The target was a YmaF family protein from Bacillota.

Target sequence: MELSIEEIKNYFDFNNKKDDGQTHNHEFLGSTKLAAEDKKRKEGKEEQHNHRFAGVTSQVIPDGDSHVHAILVSTDFYEDHHHEIGVITGPAIDVGDNKHVHFVEGKTTVDDDHYHEFIFATLIEDPISDFEHY

Starting minibinder sequence: SMYRRMLRRFRRYLEENGVDLKDPKNPNLRMAYRFFSKFAEMAEELEEAGGFEEDLRIDYMKMRLILYVFLNHFKKTGNYKAAREFRRLFLGQ

In silico complex, binder last:
């Protein structure tokens, strides 16, 4: 199921106003897969590009026995264009020491007659921890 | 390619050490393996395009996070021999 940017924005507004318990969020950074407009795509992969992004997720959105987060971020600009990313993460994935991450995949918005696929993982919910003790 | 060979080695190791990727009690393992596979495909595609070192480093970091999912699984199930061998074979220790 694919949500629009406007639907993703609602998750940020709702969580900020009615939640009496802030639990956590996650930092993330990544890059999209390669893409380009049709002309450059036919010229080969070396004529394609990707975009970088970084940000912080929404707070927790309950989902069954787990939870997810919303992500809304703009990519960097490359050759006079950029894309928007609006997506809901997958569920929490335990990485040890009571830490977790979320896997994310989807498609950017279209700009310059193309879009990019993306796939990444958030960082853990602690910004400077590793998978062992502090 | 190297990534496909690595994926076969990784899956074989999991199977030989009793990891059942289809176990409904451990859906996160199936999801983690699926994403490991997708990250490897992404890394292969970027390498074929003459990818930048920074982009390859980011993809490698994502794959390493997934490897810790499985390391944690071996530790939590008491399979410490498999955990030690896994660290050596896949995490470079």
């Amino acid at each position: 199921m694919e949500l629009s940017i406007e639907e993703i924005k609602n998750y940020f507004d709702f969580n900020n106003k009615k939640d009496d318990g802030q639990t956590h969020n996650h930092e993330f950074l990544g890059s999209t897969k390669l893409a380009a407009e049709d002309k450059k795509r036919k010229e080969g992969k070396e004529e394609q590009h990707n975009h970088r992004f970084a940000g912080v997720t929404s707070q927790v959105i309950p989902d069954g026995d787990s939870h997810v987060h919303a992500i809304l971020v703009s990519t960097d600009f490359y050759e006079d264009h950029h894309h928007e990313i609006g997506v809901i993460t997958g569920p929490a994935i335990d990485v040890g020491d009571n830490k977790h991450v979320h896997f994310v995949e989807g498609k950017t918005t279209v700009d310059d007659d193309h879009y990019h696929e993306f796939i990444f993982a958030t960082l853990i919910e602690d910004p400077i921890s590793d998978f062992e003790h502090y | 390619s190297m990534y496909r060979r690595m994926l076969r080695r990784f899956r074989r190791y999991l199977e030989e050490n009793g990891v059942d990727l289809k176990d409904p009690k451990n859906p996160n393992l199936r999801m983690a393996y699926r994403f490991f596979s997708k990250f490897a495909e992404m890394a292969e595609e970027l390498e074929e395009a003459g990818g930048f070192e920074e982009d390859l480093r980011i993809d490698y970091m994502k794959m390493r996070l997934i490897l810790y999912v499985f390391l944690n699984h071996f530790k939590k199930t008491g399979n410490y021999k498999a955990a030690r061998e896994f660290r050596r074979l896949f995490l470079g220790q």

All structures and outcomes here were computed from models of the binding interface, not measured.

## Variant 1: R34Y

In the starting design, the first reference, R34 on helix 2 formed a salt bridge with target E105. With tyrosine there, predicted binding deteriorated. The variant could not be placed reliably on the target, so loss of the charge pair was only a plausible cause.

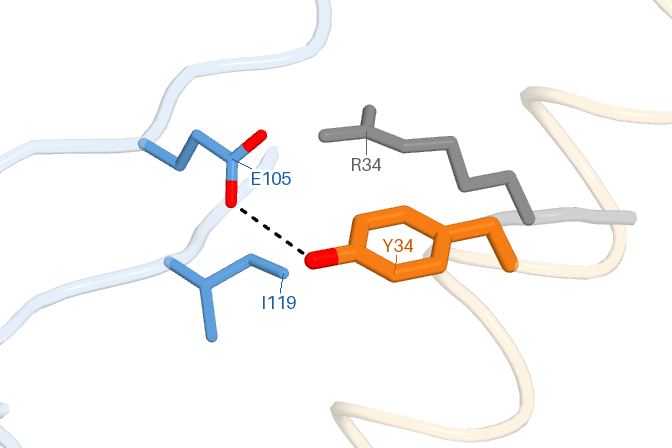
R34Y near target E105 and I119, with the old side chain in gray, the new one in orange and target residues in blue. In every panel, a dashed line is a polar contact in that particular model; the description keeps to bonds found in a majority of the models.

## Variant 2: M31F

Binder M31, on helix 2, lay against target F103. Its replacement by phenylalanine was predicted to reduce affinity. The modelled complex was uncertain, but a rigid ring may have fitted poorly where flexible methionine could adapt.

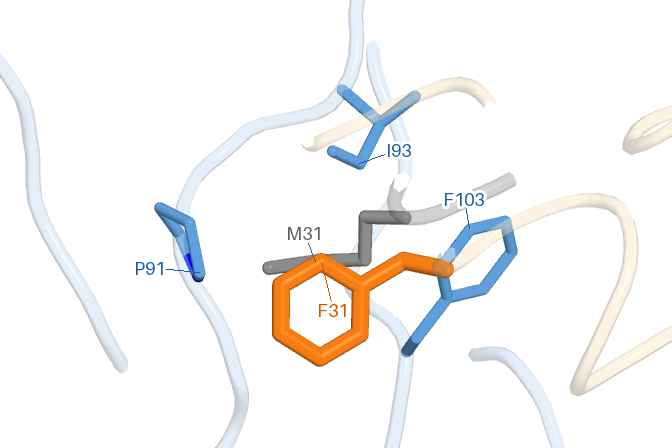
M31F with target P91, I93 and F103.

## Variant 3: I66K

Binder I66 touched target F103 from helix 3. Lysine there was expected to make a worse binder. No dependable binding arrangement emerged, perhaps because a charged group was costly to bury against a hydrophobic surface.

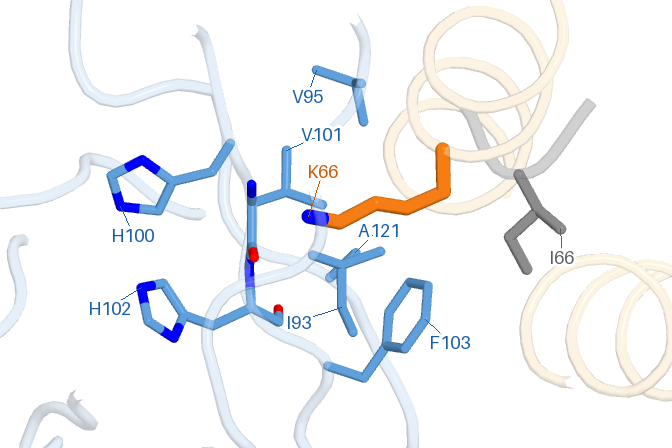
I66K, laid onto the reference's pose, with target I93, V101, F103 and their neighbours.

## Variant 4: K62N

K62, on binder helix 3, rested against target F120. The asparagine variant was predicted to bind better and became the reference.

N62 hydrogen-bonded to the backbone of target A121. Binder M42 gained contact with target I119 and binder I58 with target G30, while binder N72 lost its hydrogen bond to target D94. A shorter, uncharged side chain probably sat more easily against the target's strand.

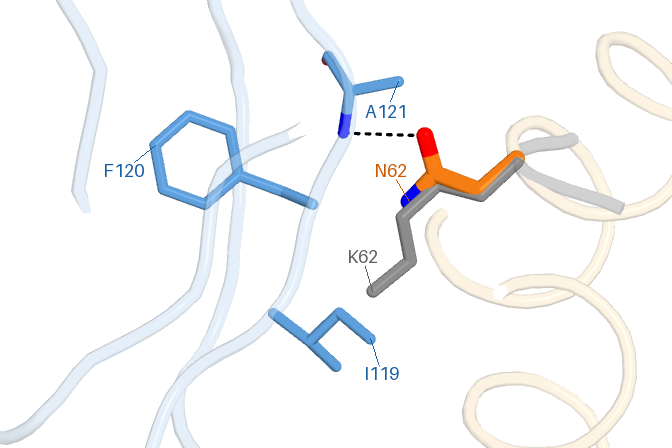
K62N with target I119, F120 and A121.

## Variant 5: N62L

Leucine replaced binder N62, which had bonded to the backbone of target A121. Predicted affinity stayed near that of the reference, and N62 was kept.

L62 nestled against target F120 and A121, while binder D55 lost its bond to target N50 and binder I58 lost contact with target L29 and G30. Since leucine's side chain cannot hydrogen-bond, the earlier gain probably owed more to removing lysine than to that particular bond.

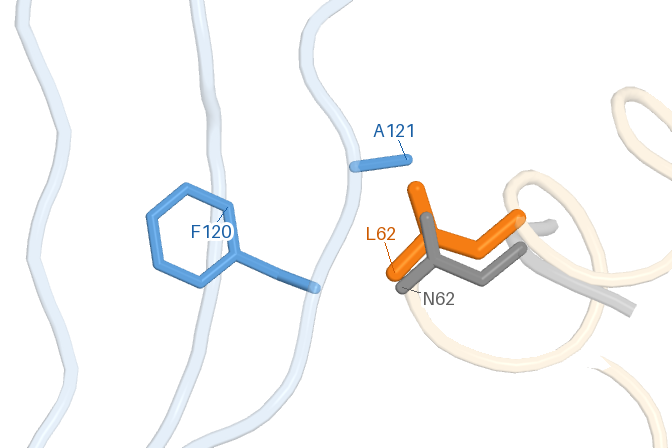
N62L with target F120 and A121.

## Variant 6: I66Q

Glutamine replaced binder I66, a packing partner of target F103. The computed hold on the target was far looser, and the binder's placement was uncertain. Neutral glutamine and charged lysine had both fared worse than isoleucine, suggesting that this position needed a hydrophobic side chain.

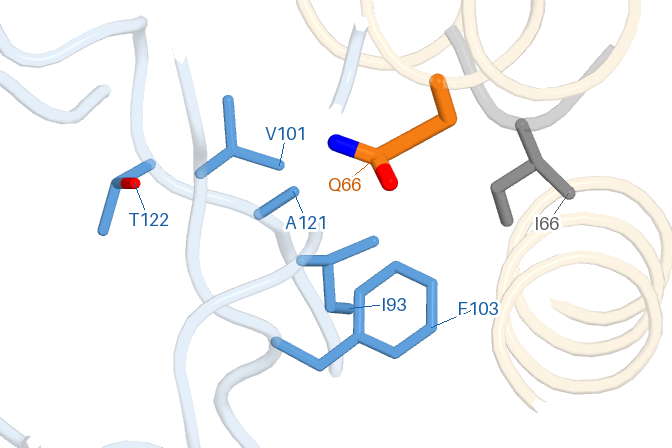
I66Q with target I93, V101, F103, A121 and T122.

## Variant 7: D55E

D55, on binder helix 3, hydrogen-bonded to target N50 and touched target R52. With glutamate, predicted binding was essentially unchanged. E55 still touched R52 but lacked the hydrogen bond, and binder N62 gained contact with target F120. The length of the acidic side chain seemed to matter little.

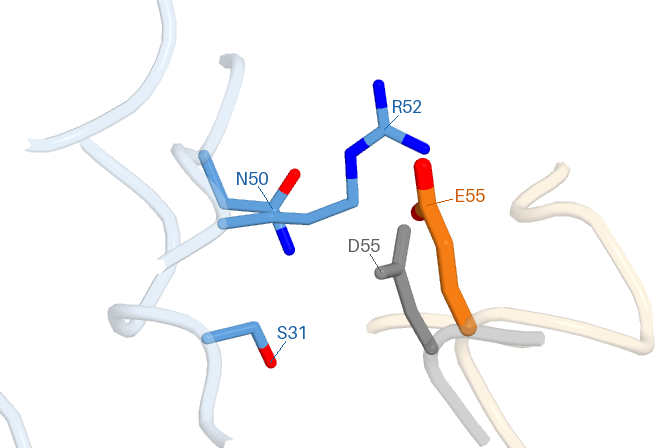
D55E with target S31, N50 and R52.

## Variant 8: I58N

I58, on binder helix 3, lay across target L29 and G30. Its replacement by asparagine was predicted to be about neutral for affinity. N58 only grazed L29, so this hydrophobic contact apparently contributed less than that of binder I66.

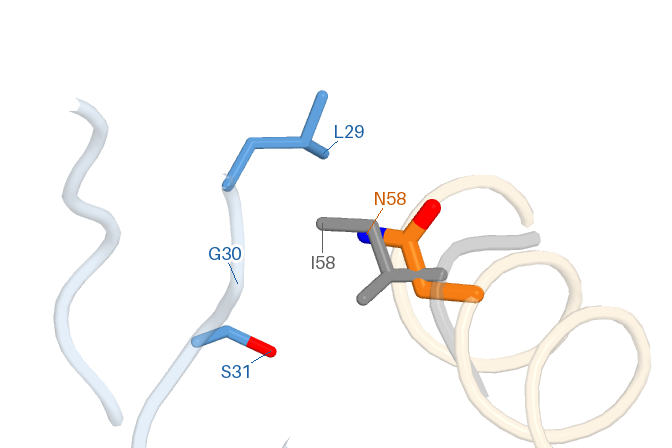
I58N with target L29, G30 and S31.

## Variant 9: L46Q

L46, on binder helix 2, met L34 in a target loop. Glutamine there was expected to make little difference to binding. Q46 gave up that contact and merely brushed target S31, suggesting that the leucine pairing was dispensable.

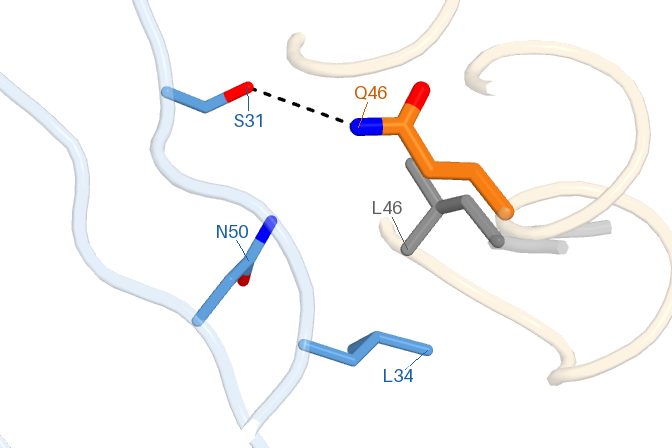
L46Q with target S31, L34 and N50.

## Variant 10: K38R

K38, on binder helix 2, leaned on target I119. The arginine variant was predicted to bind about as well as the reference. R38 kept that contact and added a salt bridge to target E105. Charge pairs must compete with water, which may explain the lack of benefit.

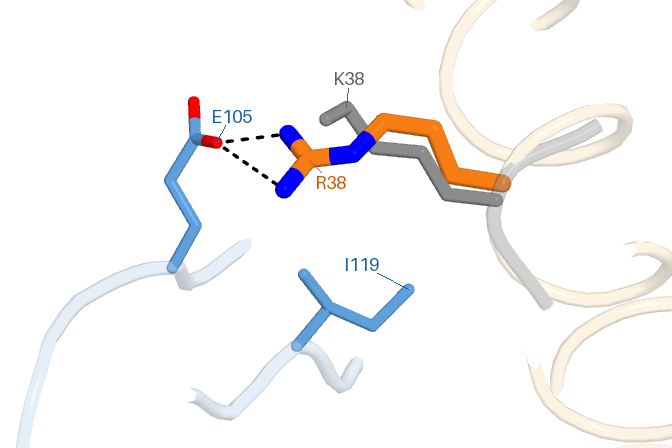
K38R with target E105 and I119.

## Variant 11: D55S

Serine replaced binder D55, which had bonded to target N50 and touched target R52. The variant gained greatly in predicted affinity and became the reference, carrying both K62N and D55S.

S55 hydrogen-bonded to target S31 and N50. Binder F52, in a loop, gained contact with target L34 and H49, and binder M42 exchanged target I119 for S31. Since glutamate had merely matched aspartate, a small, uncharged side chain probably let this region settle against the target's loops.

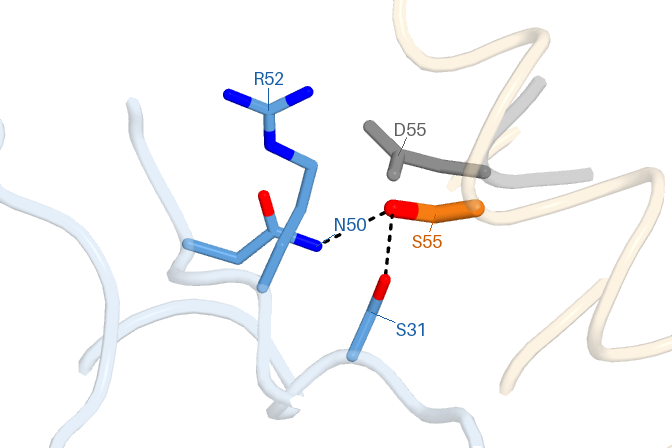
D55S with target S31, N50 and R52.

## Variant 12: F39I

F39, on binder helix 2, pressed against target I119 and F120. With isoleucine, the modelled hold was tighter, and the replacement joined the reference.

I39 kept only the I119 contact. Elsewhere, binder D59 gained a hydrogen bond to target S31, and binder M61 reached target L29 and L123. Binder M42 and S55 lost their contacts with target S31, as did binder M31 with target P91. The smaller side chain may have allowed helix 3 to seat better.

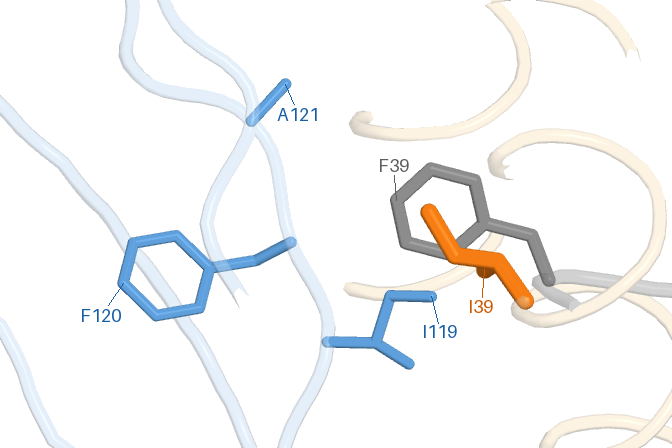
F39I with target I119, F120 and A121.

## Variant 13: K38V

In this reference, binder K38 touched target I119 and formed a salt bridge with target E105. With valine, predicted binding remained much the same. V38 retained only the I119 contact. As with arginine, the result suggested that a salt bridge from this position added little.

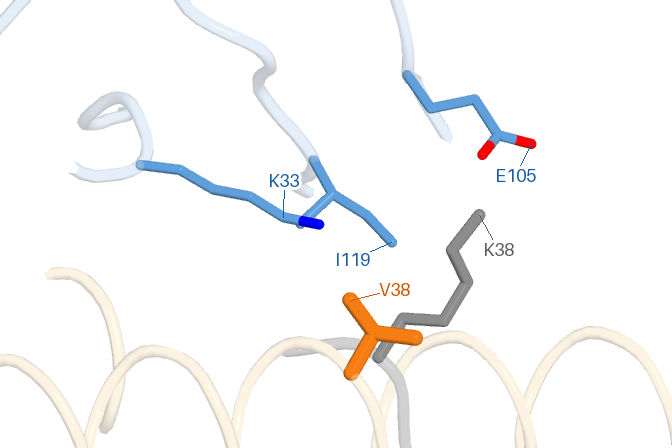
K38V with target K33, E105 and I119.

## Variant 14: F35E

F35, on binder helix 2, covered target F103, V104, E105 and I119. Its replacement by glutamate was computed to be roughly neutral for affinity. E35 still touched F103 and I119 but brought a negative charge close to that of E105. The contacts did not explain why this was tolerated.

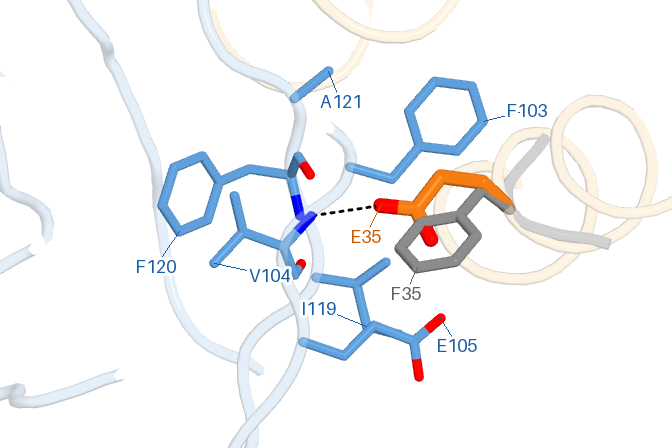
F35E with target F103, V104, E105, I119 and their neighbours.

## Variant 15: L71I

L71, on binder helix 3, had no consistent contact with the target. Isoleucine was expected to give a comparable binder. I71 likewise made no lasting contact, although binder E54 came to touch target R52. A conservative replacement outside the contact surface probably disturbed little.

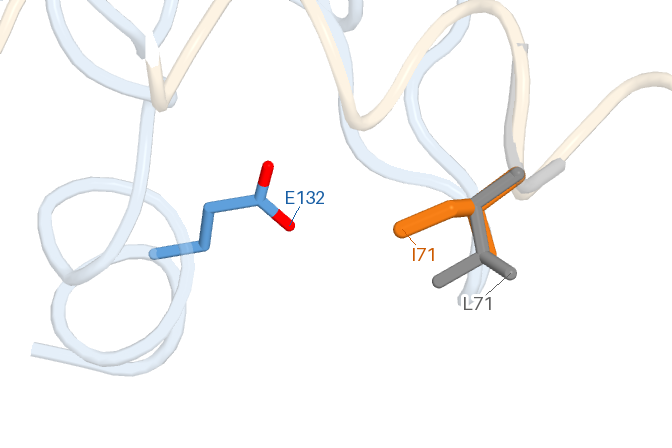
L71I with target E132.

## Variant 16: A32L

A32, on binder helix 2, sat against target F103. The leucine variant was predicted to bind far worse.

L32 touched target I93 as well as F103, but binder M31 shifted from F103 to I93. Binder F35 lost contact with target V104, and binder N62 lost a hydrogen bond to the backbone of target L29. The extra bulk probably acted as a wedge where alanine had allowed a close fit.

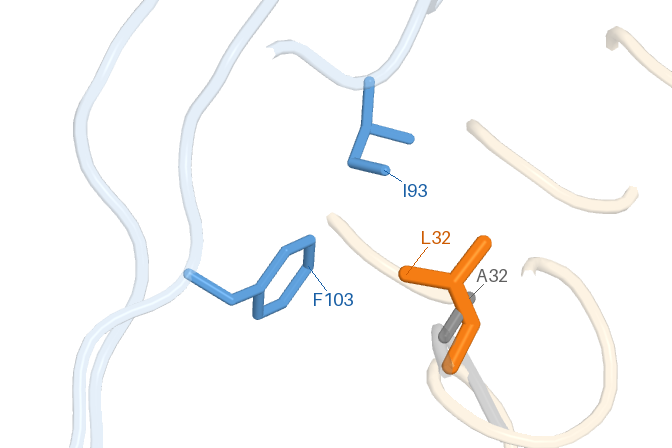
A32L with target I93 and F103.

## Variant 17: D59G

D59, on binder helix 3, hydrogen-bonded to target S31. The glycine variant roughly kept the reference's predicted affinity. G59 made no persistent contact, and binder N62 lost its bond to the backbone of target L29, so neither bond appeared essential.

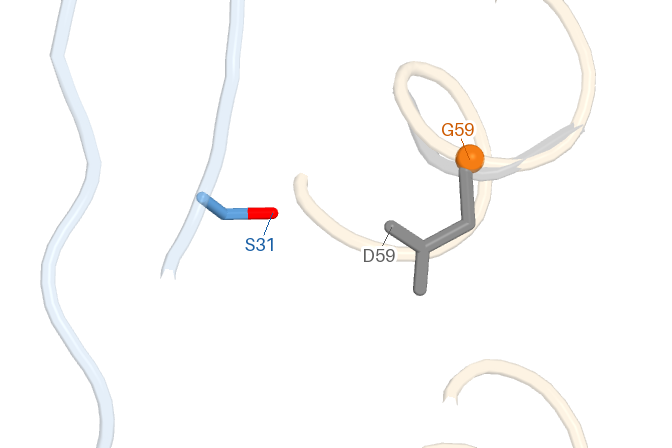
D59G with target S31.

## The best design and what the target favored

The best design was variant 12, carrying K62N, D55S and F39I. It was predicted to bind far better than the start, and its interface was modelled with confidence.

Final sequence: SMYRRMLRRFRRYLEENGVDLKDPKNPNLRMAYRFFSKIAEMAEELEEAGGFEESLRIDYMNMRLILYVFLNHFKKTGNYKAAREFRRLFLGQ

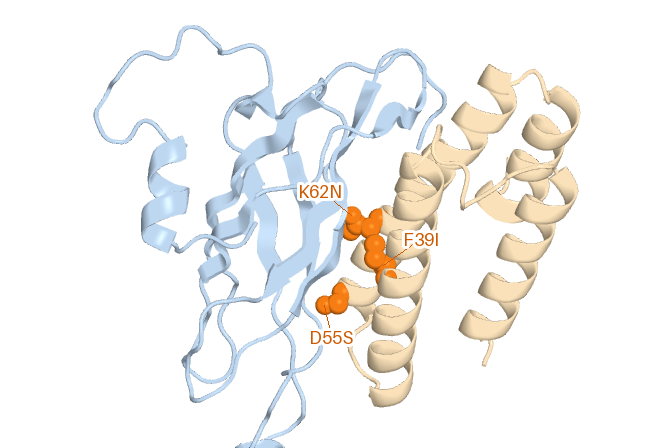
The whole final complex, with the target in pale blue, the binder in pale orange and side chains that differ from the start as orange spheres.

The predictions favored a close hydrophobic fit of binder helices 2 and 3 around target F103. That meant nonpolar isoleucine at binder position 66, small alanine at 32 and flexible methionine at 31. Nearby, binder R34, paired with target E105, was preferred to tyrosine.

The predicted gains all came from smaller side chains. Binder position 55 favored serine over either acid beside target N50. Position 62 favored an uncharged residue, asparagine or leucine, against target F120 and A121, and position 39 favored isoleucine over phenylalanine against target I119. Binder positions 35, 38, 46, 58, 59 and 71 tolerated the single replacements tried, even where contacts were lost.

The choices to avoid, by these predictions, were a polar or charged side chain at binder position 66, added bulk at 32, an aromatic ring at 31, 34 or 39, an acid at 55 and lysine at 62.